The starting design was an 84-residue minibinder against a bacterial thioesterase domain-containing protein. Nothing was measured experimentally: all structures and binding effects here are computational predictions.

Target sequence: MNDTLKERLGLFGQHGYDRSLVGMEVLEAEGGRARARLPVGEPVQNLGGALHGGAVATLVDVVGTLAIMTADREGRPGVSTDLNVSWFSPAPGDSTVLVEATVLKSGRTLAFVQVDIRREKDGVLVAQGRMTKFLS

Starting binder sequence: SGKAKFNGNVSPAVLQFMRLLQELFAQVDEPNKEESDLKVLRELIKTFYEGDYSQADKEQIVAFIVDFFGDDPEFQEFEKKFYN

Backbone model:
């Protein structure tokens, strides 16, 4: 991991809109993979008290970008050109989710990542996202 | 650069092709990655010929395939046919 990537990882989740993911902890980030956990606290809940669908999309974007940066020699975060999410199960307000991003393929200018979000307690799939990054 | 060549100049047909590429790579079998990548390439070439793309869309699709498969001999043969 180069020094630029280390510096960016140290600032990860601490700037701007990414701070909306209150309580997120990065567990691993290397080799085109990133893992994080997020307690489903009040700031990320919808009106029903479950993990907000928008917070899910933000997790896909943020953790997916982190995985892409670890696969790229220059640590480029890129520009998202497509982000899609499928929702399968709720994550209740008294739970924690595990977020795992895996780079599917990384070329010179394009990268694809898949992000799985599961409830920590029982492993139930909450959502799956896929994202394309342009790395110019 | 504040310019994104991809942004604003990509038709819906090219975006659908990109989503197919994304899905195909999601199905890659890790133990035999080289064989799985060849299956992706062959499916992309098949979809390219079966699709009804404008010439501009075809050129952009070929450029995306180059990004991942430019050194593959089977792709190079396809590329020669495209430009002839």
């Amino acid at each position: 991991m180069n020094d630029t990537l280390k510096e960016r990882l140290g600032l990860f989740g601490q700037h701007g809109y990414d701070r909306s993911l209150v309580g997120m902890e990065v567990l691993e980030a290397e080799g085109g993979r990133a893992r994080a956990r997020l307690p489903v606290g009040e700031p990320v809940q919808n009106l029903g008290g479950a993990l907000h669908g928008g917070a899910v999309a933000t997790l896909v974007d943020v953790v997916g970008t982190l995985a892409i940066m670890t696969a790229d020699r220059e640590g480029r975060p890129g520009v998202s050109t497509d982000l899609n999410v499928s929702w399968f199960s709720p994550a209740p307000g008294d739970s924690t989710v595990l977020v795992e991003a895996t780079v599917l393929k990384s070329g010179r200018t394009l990268a694809f990542v898949q992000v799985d979000i599961r409830r920590e307690k029982d492993g139930v799939l909450v959502a799956q996202g896929r994202m394309t990054k342009f790395l110019s | 650069s504040g310019k994104a060549k991809f942004n604003g100049n990509v038709s819906p047909a090219v975006l659908q092709f990109m989503r197919l590429l994304q899905e195909l790579f999601a199905q890659v079998d890790e133990p035999n990655k080289e064989e799985s990548d060849l299956k992706v390439l062959r499916e992309l070439i098949k979809t390219f010929y079966e699709g009804d793309y404008s010439q501009a869309d075809k050129e952009q699709i070929v450029a995306f395939i180059v990004d991942f498969f430019g050194d593959d001999p089977e792709f190079q043969e396809f590329e020669k046919k495209f430009y002839n």

The binder lay across the target's strands and an adjoining loop. From helix 1, M18, L21 and F25 covered target L110 and F112, Q22 hydrogen-bonded to target N84 and T132, and R19 formed a salt bridge with target D82. Helix 2 placed K33 and D37 near target K105. From helix 3, F64 and F68 rested on target L110, while D67 hydrogen-bonded to the target backbone from R108 to L110. F6, in a binder loop, touched target T81 and F134.

## Mutant 1: E23D

E23D shortened a helix 1 glutamate that had only grazed target R130. Given this substitution, the mutant was expected to roughly equal the parent sequence, meaning the best design so far, in binding the target. D23 formed a salt bridge with target R130, but this brought no clear advantage, and the substitution was not kept.

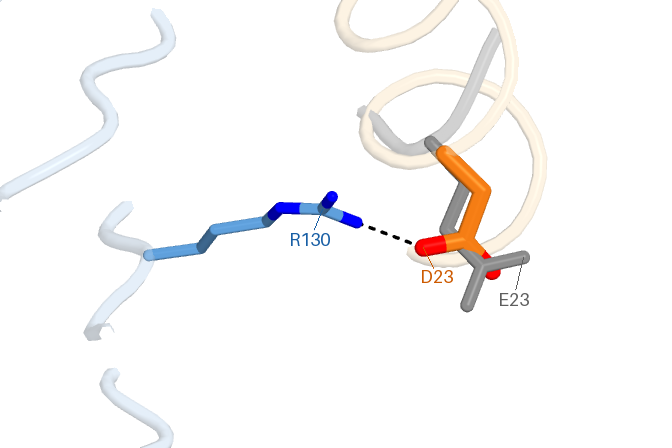
E23D beside target R130, with the old side chain in gray, the new one in orange and the target residue in blue. Each close-up shows one of several predicted models, with close polar atoms joined by dashes; the text counts only contacts that most of the models share.

## Mutant 2: Q22V

Q22V replaced the helix 1 glutamine that hydrogen-bonded to target N84 and T132 and lay against target F112 and R130. Entry note: this mutant was predicted to bind far less tightly than the parent sequence. It could not be placed reliably on the target. Valine is shorter and its side chain cannot hydrogen-bond, so the binder probably lost a polar anchor. Q22 stayed.

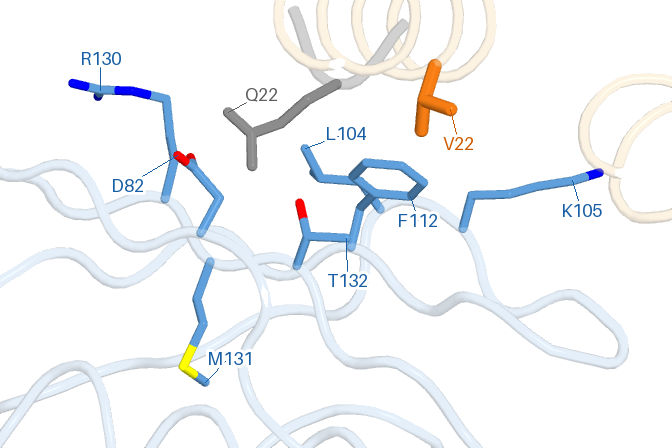
Q22V with nearby target residues, including D82, F112, R130 and T132.

## Mutant 3: F6I

Logged F6I, at the loop phenylalanine that touched target T81 and F134. Predicted affinity for the target: maintained. I6 met target L110 and F134, and binder E23 gained a salt bridge with target R130. A branched hydrophobic side chain could apparently stand in for the ring, but the parent sequence was retained.

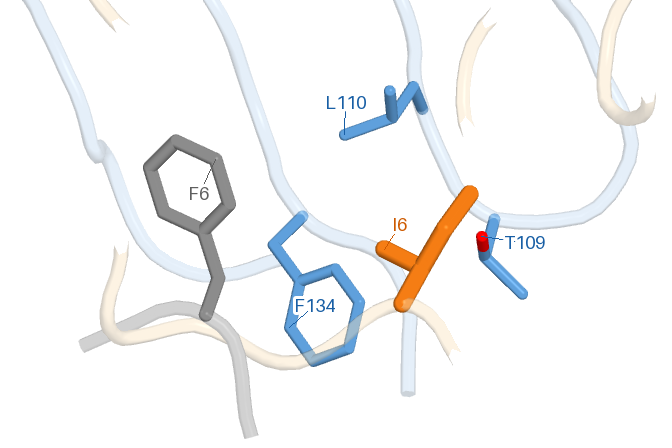
F6I near target T109, L110 and F134, with the old binder laid onto the new pose.

## Mutant 4: K33A

K33A removed a helix 2 lysine whose positive charge sat close to that of target K105. Summary line: K33A and computed binding to the target. Direction: none. A33 made no lasting contact with the target. Any repulsion had probably been mild, since flexible lysines can turn away from each other. K33 stayed.

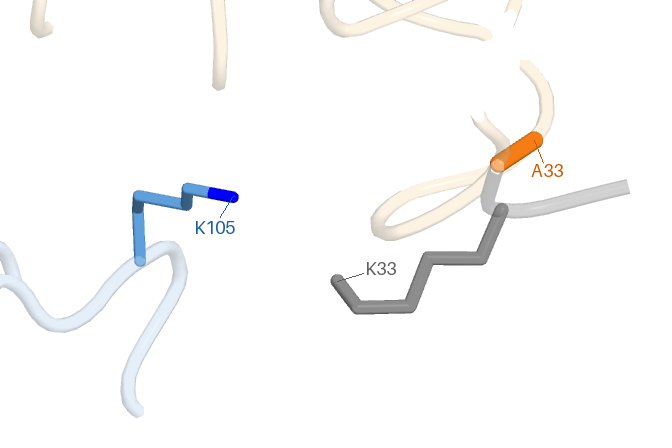
K33A shown with target K105.

## Mutant 5: F25A

F25A removed a helix 1 ring that rested on target K105 and F112. With this substitution, the binder was predicted to bind about as well as before. A25 only brushed target L104 and K105, but binder F69 came into contact with that lysine, which may have offset the loss. The substitution was not carried forward.

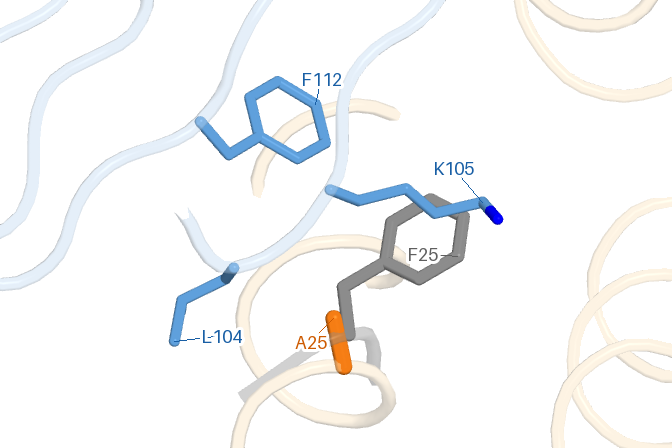
F25A beside target L104, K105 and F112.

## Mutant 6: K3Q

K3Q neutralized a loop lysine that had no persistent contact with the target. Against the target, the K3Q form was modelled as performing on a par with the parent sequence. Q3 stayed out of the interface too, which likely explained why the charge mattered little. K3 was retained.

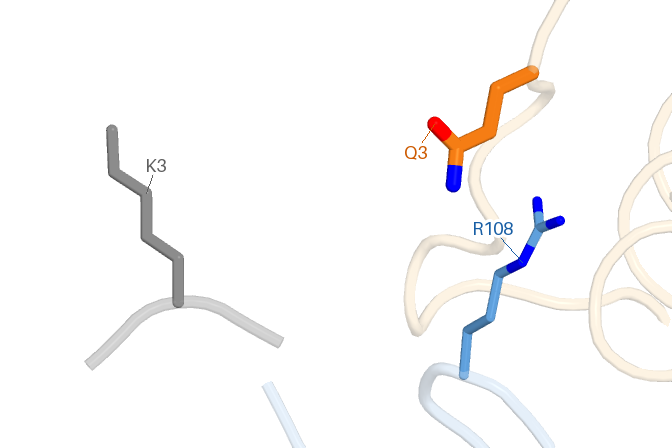
K3Q and target R108, with the old binder superposed on the new pose.

## Mutant 7: M18W

M18W put a bulky indole in place of the helix 1 methionine that touched target L110. Given M18W, the mutant was expected to match the parent sequence in binding. W18 reached target L110 and T132, binder Q22 gained a hydrogen bond to target D82, and binder E23 paired with target R130. Binder D67, however, no longer nestled against target T109. The changes may have balanced out, and M18 stayed.

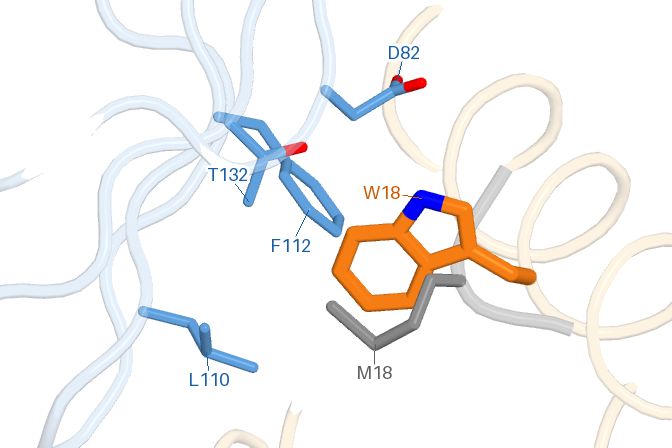
M18W among target D82, L110, F112 and T132.

## Mutant 8: D37E

D37E lengthened the helix 2 aspartate that formed a salt bridge with target K105. Entry note: this mutant was predicted to bind more tightly than the parent sequence. E37 kept the bridge, and the extra methylene may have let it meet the lysine with less strain. Binder E23 also paired with target R130, though that pairing had appeared earlier without benefit. This mutant became the parent sequence.

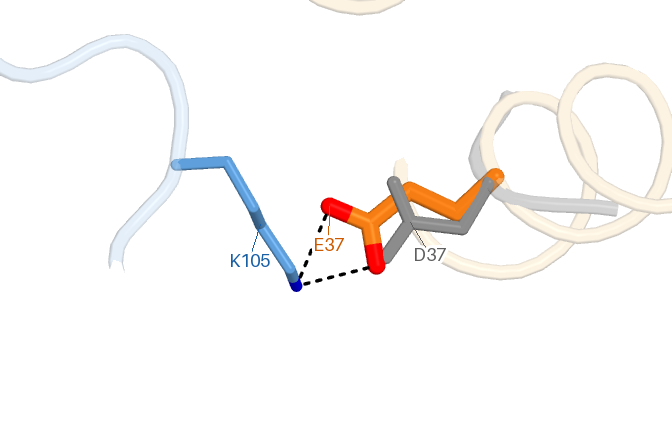
D37E beside target K105.

## Mutant 9: V66E

Logged V66E, at a helix 3 valine that made no regular contact with the target. Predicted affinity: improved. E66 made none either, while binder D67 and F68 drew away from target G107 and S106, respectively. These contacts did not explain the gain, although longer-range attraction to target R108 was a possibility. V66E joined D37E in the parent sequence.

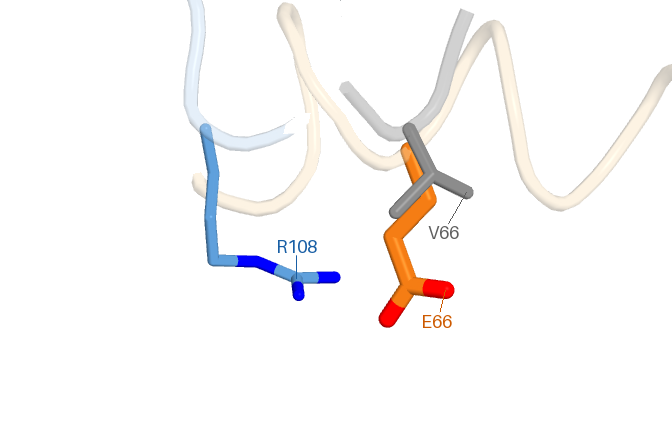
V66E shown with target R108.

## Mutant 10: E23D

E23D was applied to the updated parent sequence, in which E23 lightly touched target R130. Summary line: E23D and predicted binding. Direction: downward. D23 again formed a salt bridge with target R130, and binder F6, M18 and F64 gained contacts with target L110, T132 and F112, respectively. Nothing in these additions accounted for the decline. E23 stayed.

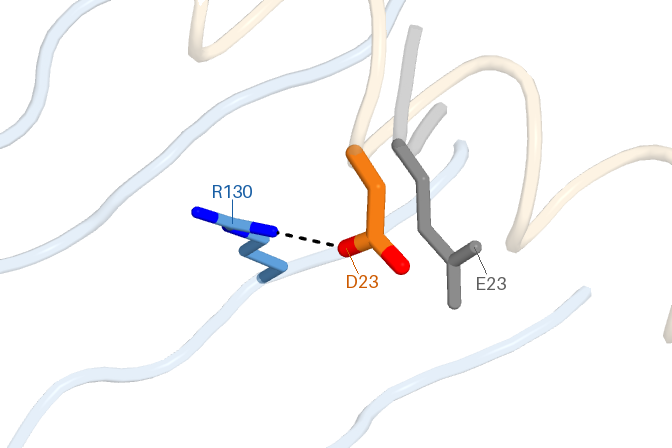
E23D next to target R130.

## Mutant 11: E37S

E37S exchanged the helix 2 glutamate paired with target K105 for a small, neutral residue. With serine there, the binder was predicted to bind far worse. S37 had no sustained contact with the target, and the lost salt bridge was the likely cause. Binder D67 and F68 returned to target G107 and S106 without making up for it. E37 was retained.

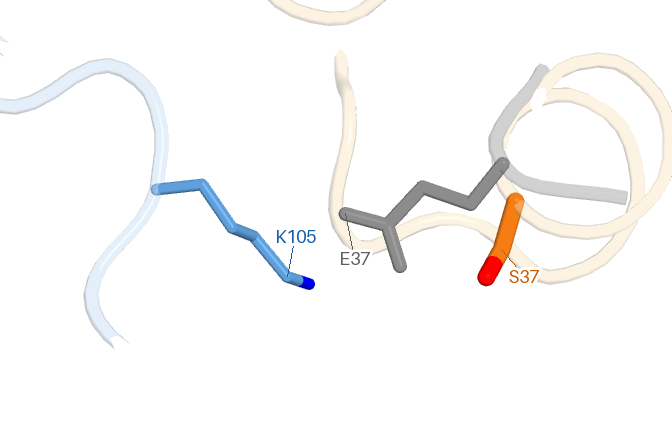
E37S shown with target K105.

## Mutant 12: F6L

F6L replaced the loop ring that lay against target T81 and F134. Against the target, the F6L form was computed to perform worse than the parent sequence. L6 left both residues for target L110. Elsewhere, binder M18 touched target T132, binder D67 touched target G107, and binder E66 paired with target R108. Since the tolerated isoleucine had kept hold of target F134, losing that contact seemed the likeliest cost. F6 stayed.

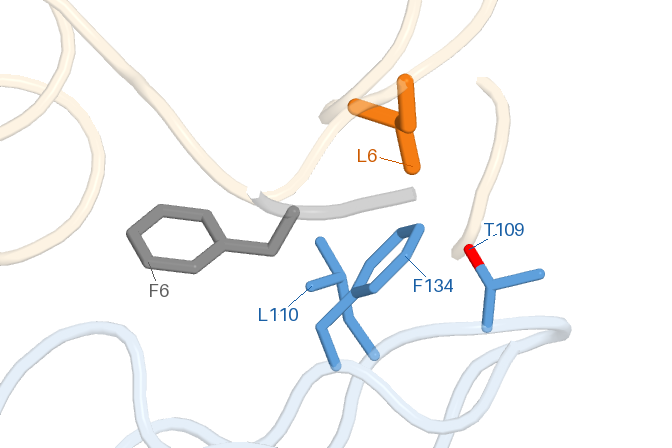
F6L near target T109, L110 and F134, with the old binder overlaid on the new pose.

## Mutant 13: E37R

E37R reversed the charge of the helix 2 residue that bridged to target K105. Given E37R, the mutant was expected to fall far short of the parent sequence in binding. No trustworthy bound arrangement emerged, so its contacts were unknown. Arginine would set one positive charge against another, and together with the serine result this suggested a need for an acid here. The substitution was dropped.

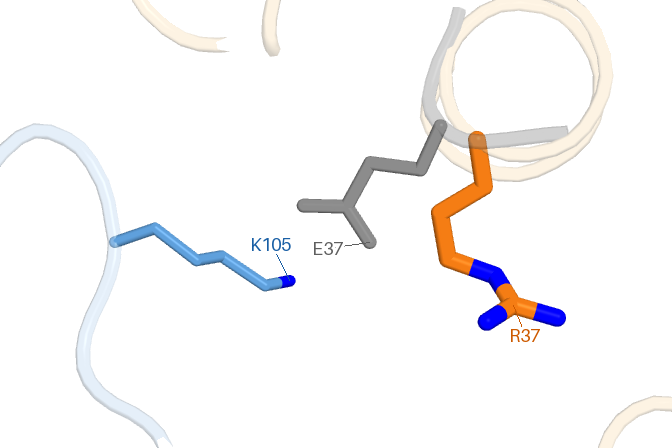
E37R shown with target K105.

## Mutant 14: A26R

A26R put a long, basic side chain where a helix 1 alanine fitted against target L104 and R130. Entry note: this mutant was predicted to bind less tightly than the parent sequence. R26 touched only target L104, and binder Q22 lost its hydrogen bond to target N84, though binder D67 regained target G107. Bulk or repulsion near target R130 may have disturbed the seating of the helix. A26 stayed.

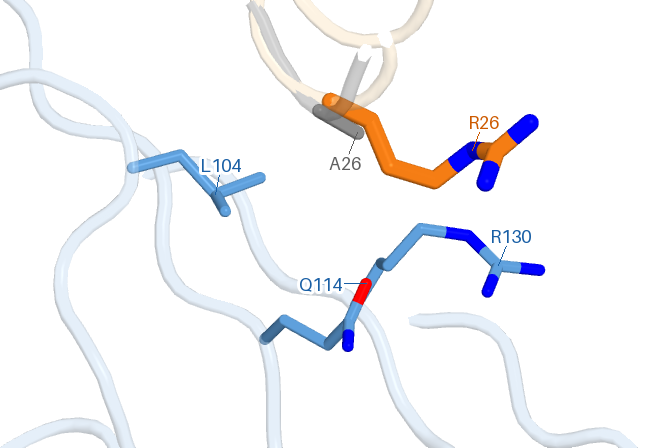
A26R among target L104, Q114 and R130.

## Mutant 15: V10F

Logged V10F, at a loop valine with no consistent target contact. Predicted affinity: greatly improved. F10 settled against target F134, and binder D67 gained a salt bridge with target R108. The larger ring probably buried hydrophobic surface that valine could not reach. V10F was carried forward with D37E and V66E.

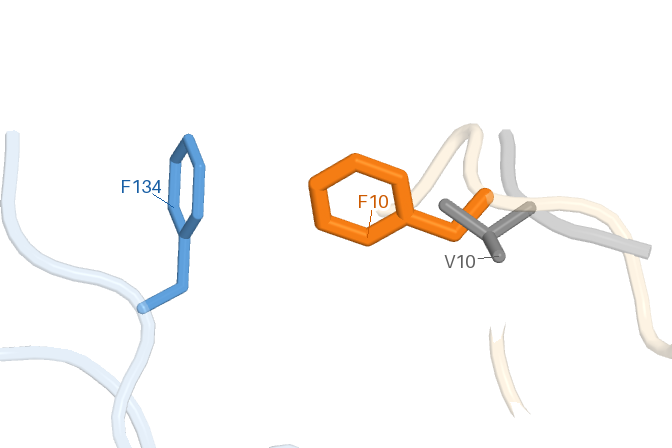
V10F beside target F134.

## Mutant 16: E23D

E23D was made in the parent sequence carrying F10, where E23 had no stable contact with the target. Summary line: E23D and modelled binding. Direction: none. D23 only skimmed target R130, consistent with a position at the edge of the interface that contributed little. The substitution was not kept.

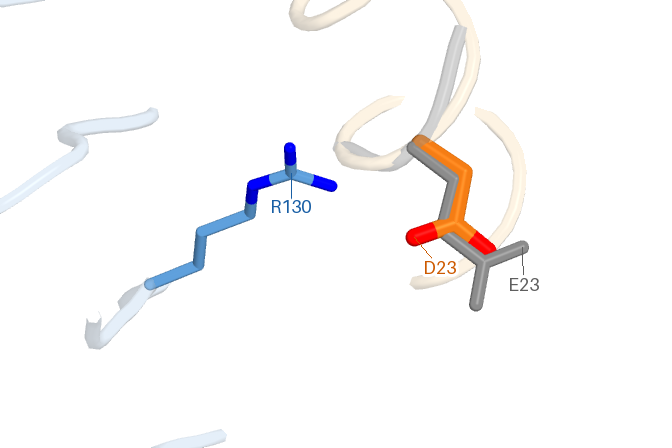
E23D shown with target R130.

## Mutant 17: F6L

F6L replaced a loop ring that now shared target F134 with binder F10. With this substitution, the binder was expected to bind much as the parent sequence did. L6 touched target T109 and F134. Unlike in mutant 12, leucine kept the contact with the target's ring, perhaps because F10 held the loop in place. The parent sequence was unchanged.

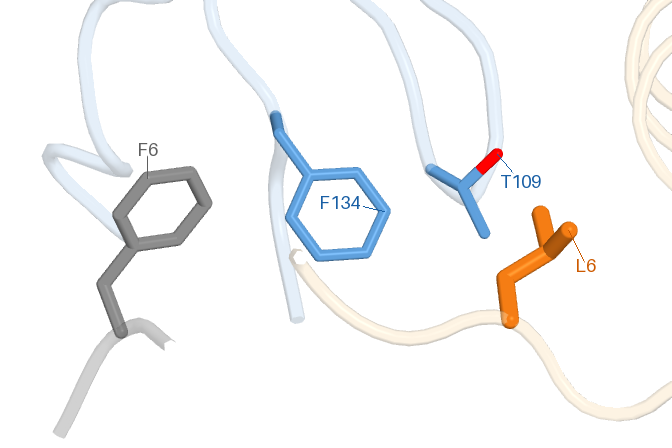
F6L near target T109 and F134, with the old binder laid onto the new pose.

## Mutant 18: F64V

F64V shrank a helix 3 residue that rested on target L110. Against the target, the F64V form was predicted to perform worse than the parent sequence. V64 still touched that leucine, but binder F10 lost target F134, binder M18 shifted from target T81 to F112, and binder Q22 lost its hydrogen bond to target D82. New contacts of binder F6 and E23 with target L110 and R130 did not compensate. The ring may have helped position the binder as a whole, and F64 stayed.

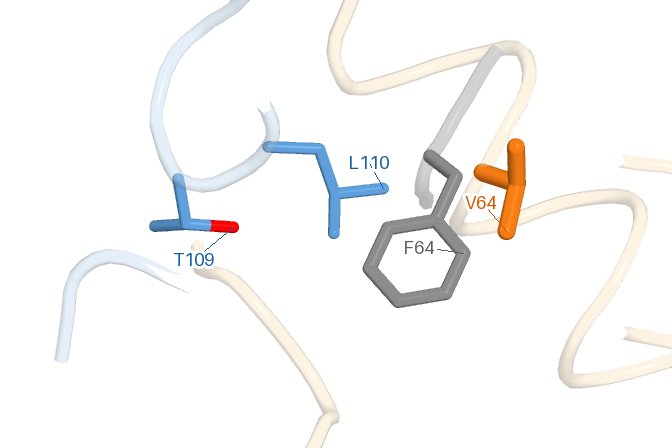
F64V beside target T109 and L110.

## The best design

Mutant 15, carrying V10F, D37E and V66E, ranked highest. It was predicted to bind far better than the starting design, and its interface was modelled with confidence.

Final binder sequence: SGKAKFNGNFSPAVLQFMRLLQELFAQVDEPNKEESELKVLRELIKTFYEGDYSQADKEQIVAFIEDFFGDDPEFQEFEKKFYN

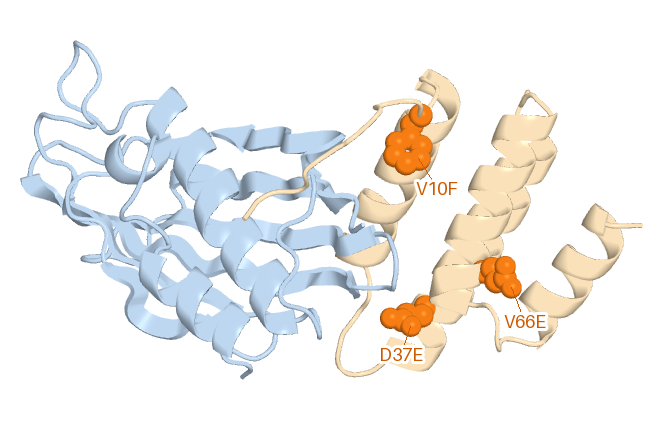
The whole final complex, with the target in pale blue, the binder in pale orange and the side chains that differ from the start as orange spheres.

## What the target wanted

The predictions favored an acid at binder position 37 facing target K105, with glutamate ahead of aspartate, and a glutamine at 22 hydrogen-bonding to target D82, N84 and T132. They also favored hydrophobic cover for target F134, supplied by phenylalanine at binder position 10 with a hydrophobic partner at 6. Phenylalanine was preferred to valine at 64, over target L110, and glutamate to valine at 66, despite making no direct contact. Binder R19, L21, D67 and F68 also lined the interface but were never varied.

The predictions argued against serine or arginine at binder position 37, valine at 22, and arginine in place of the small alanine at 26. The substitutions at 3, 18, 25 and 33 made little difference, while F6L and E23D were neutral or harmful depending on the parent sequence. A salt bridge alone did not ensure better predicted binding: pairing with target R130 brought no evident benefit, whereas the acid facing target K105 was one to preserve.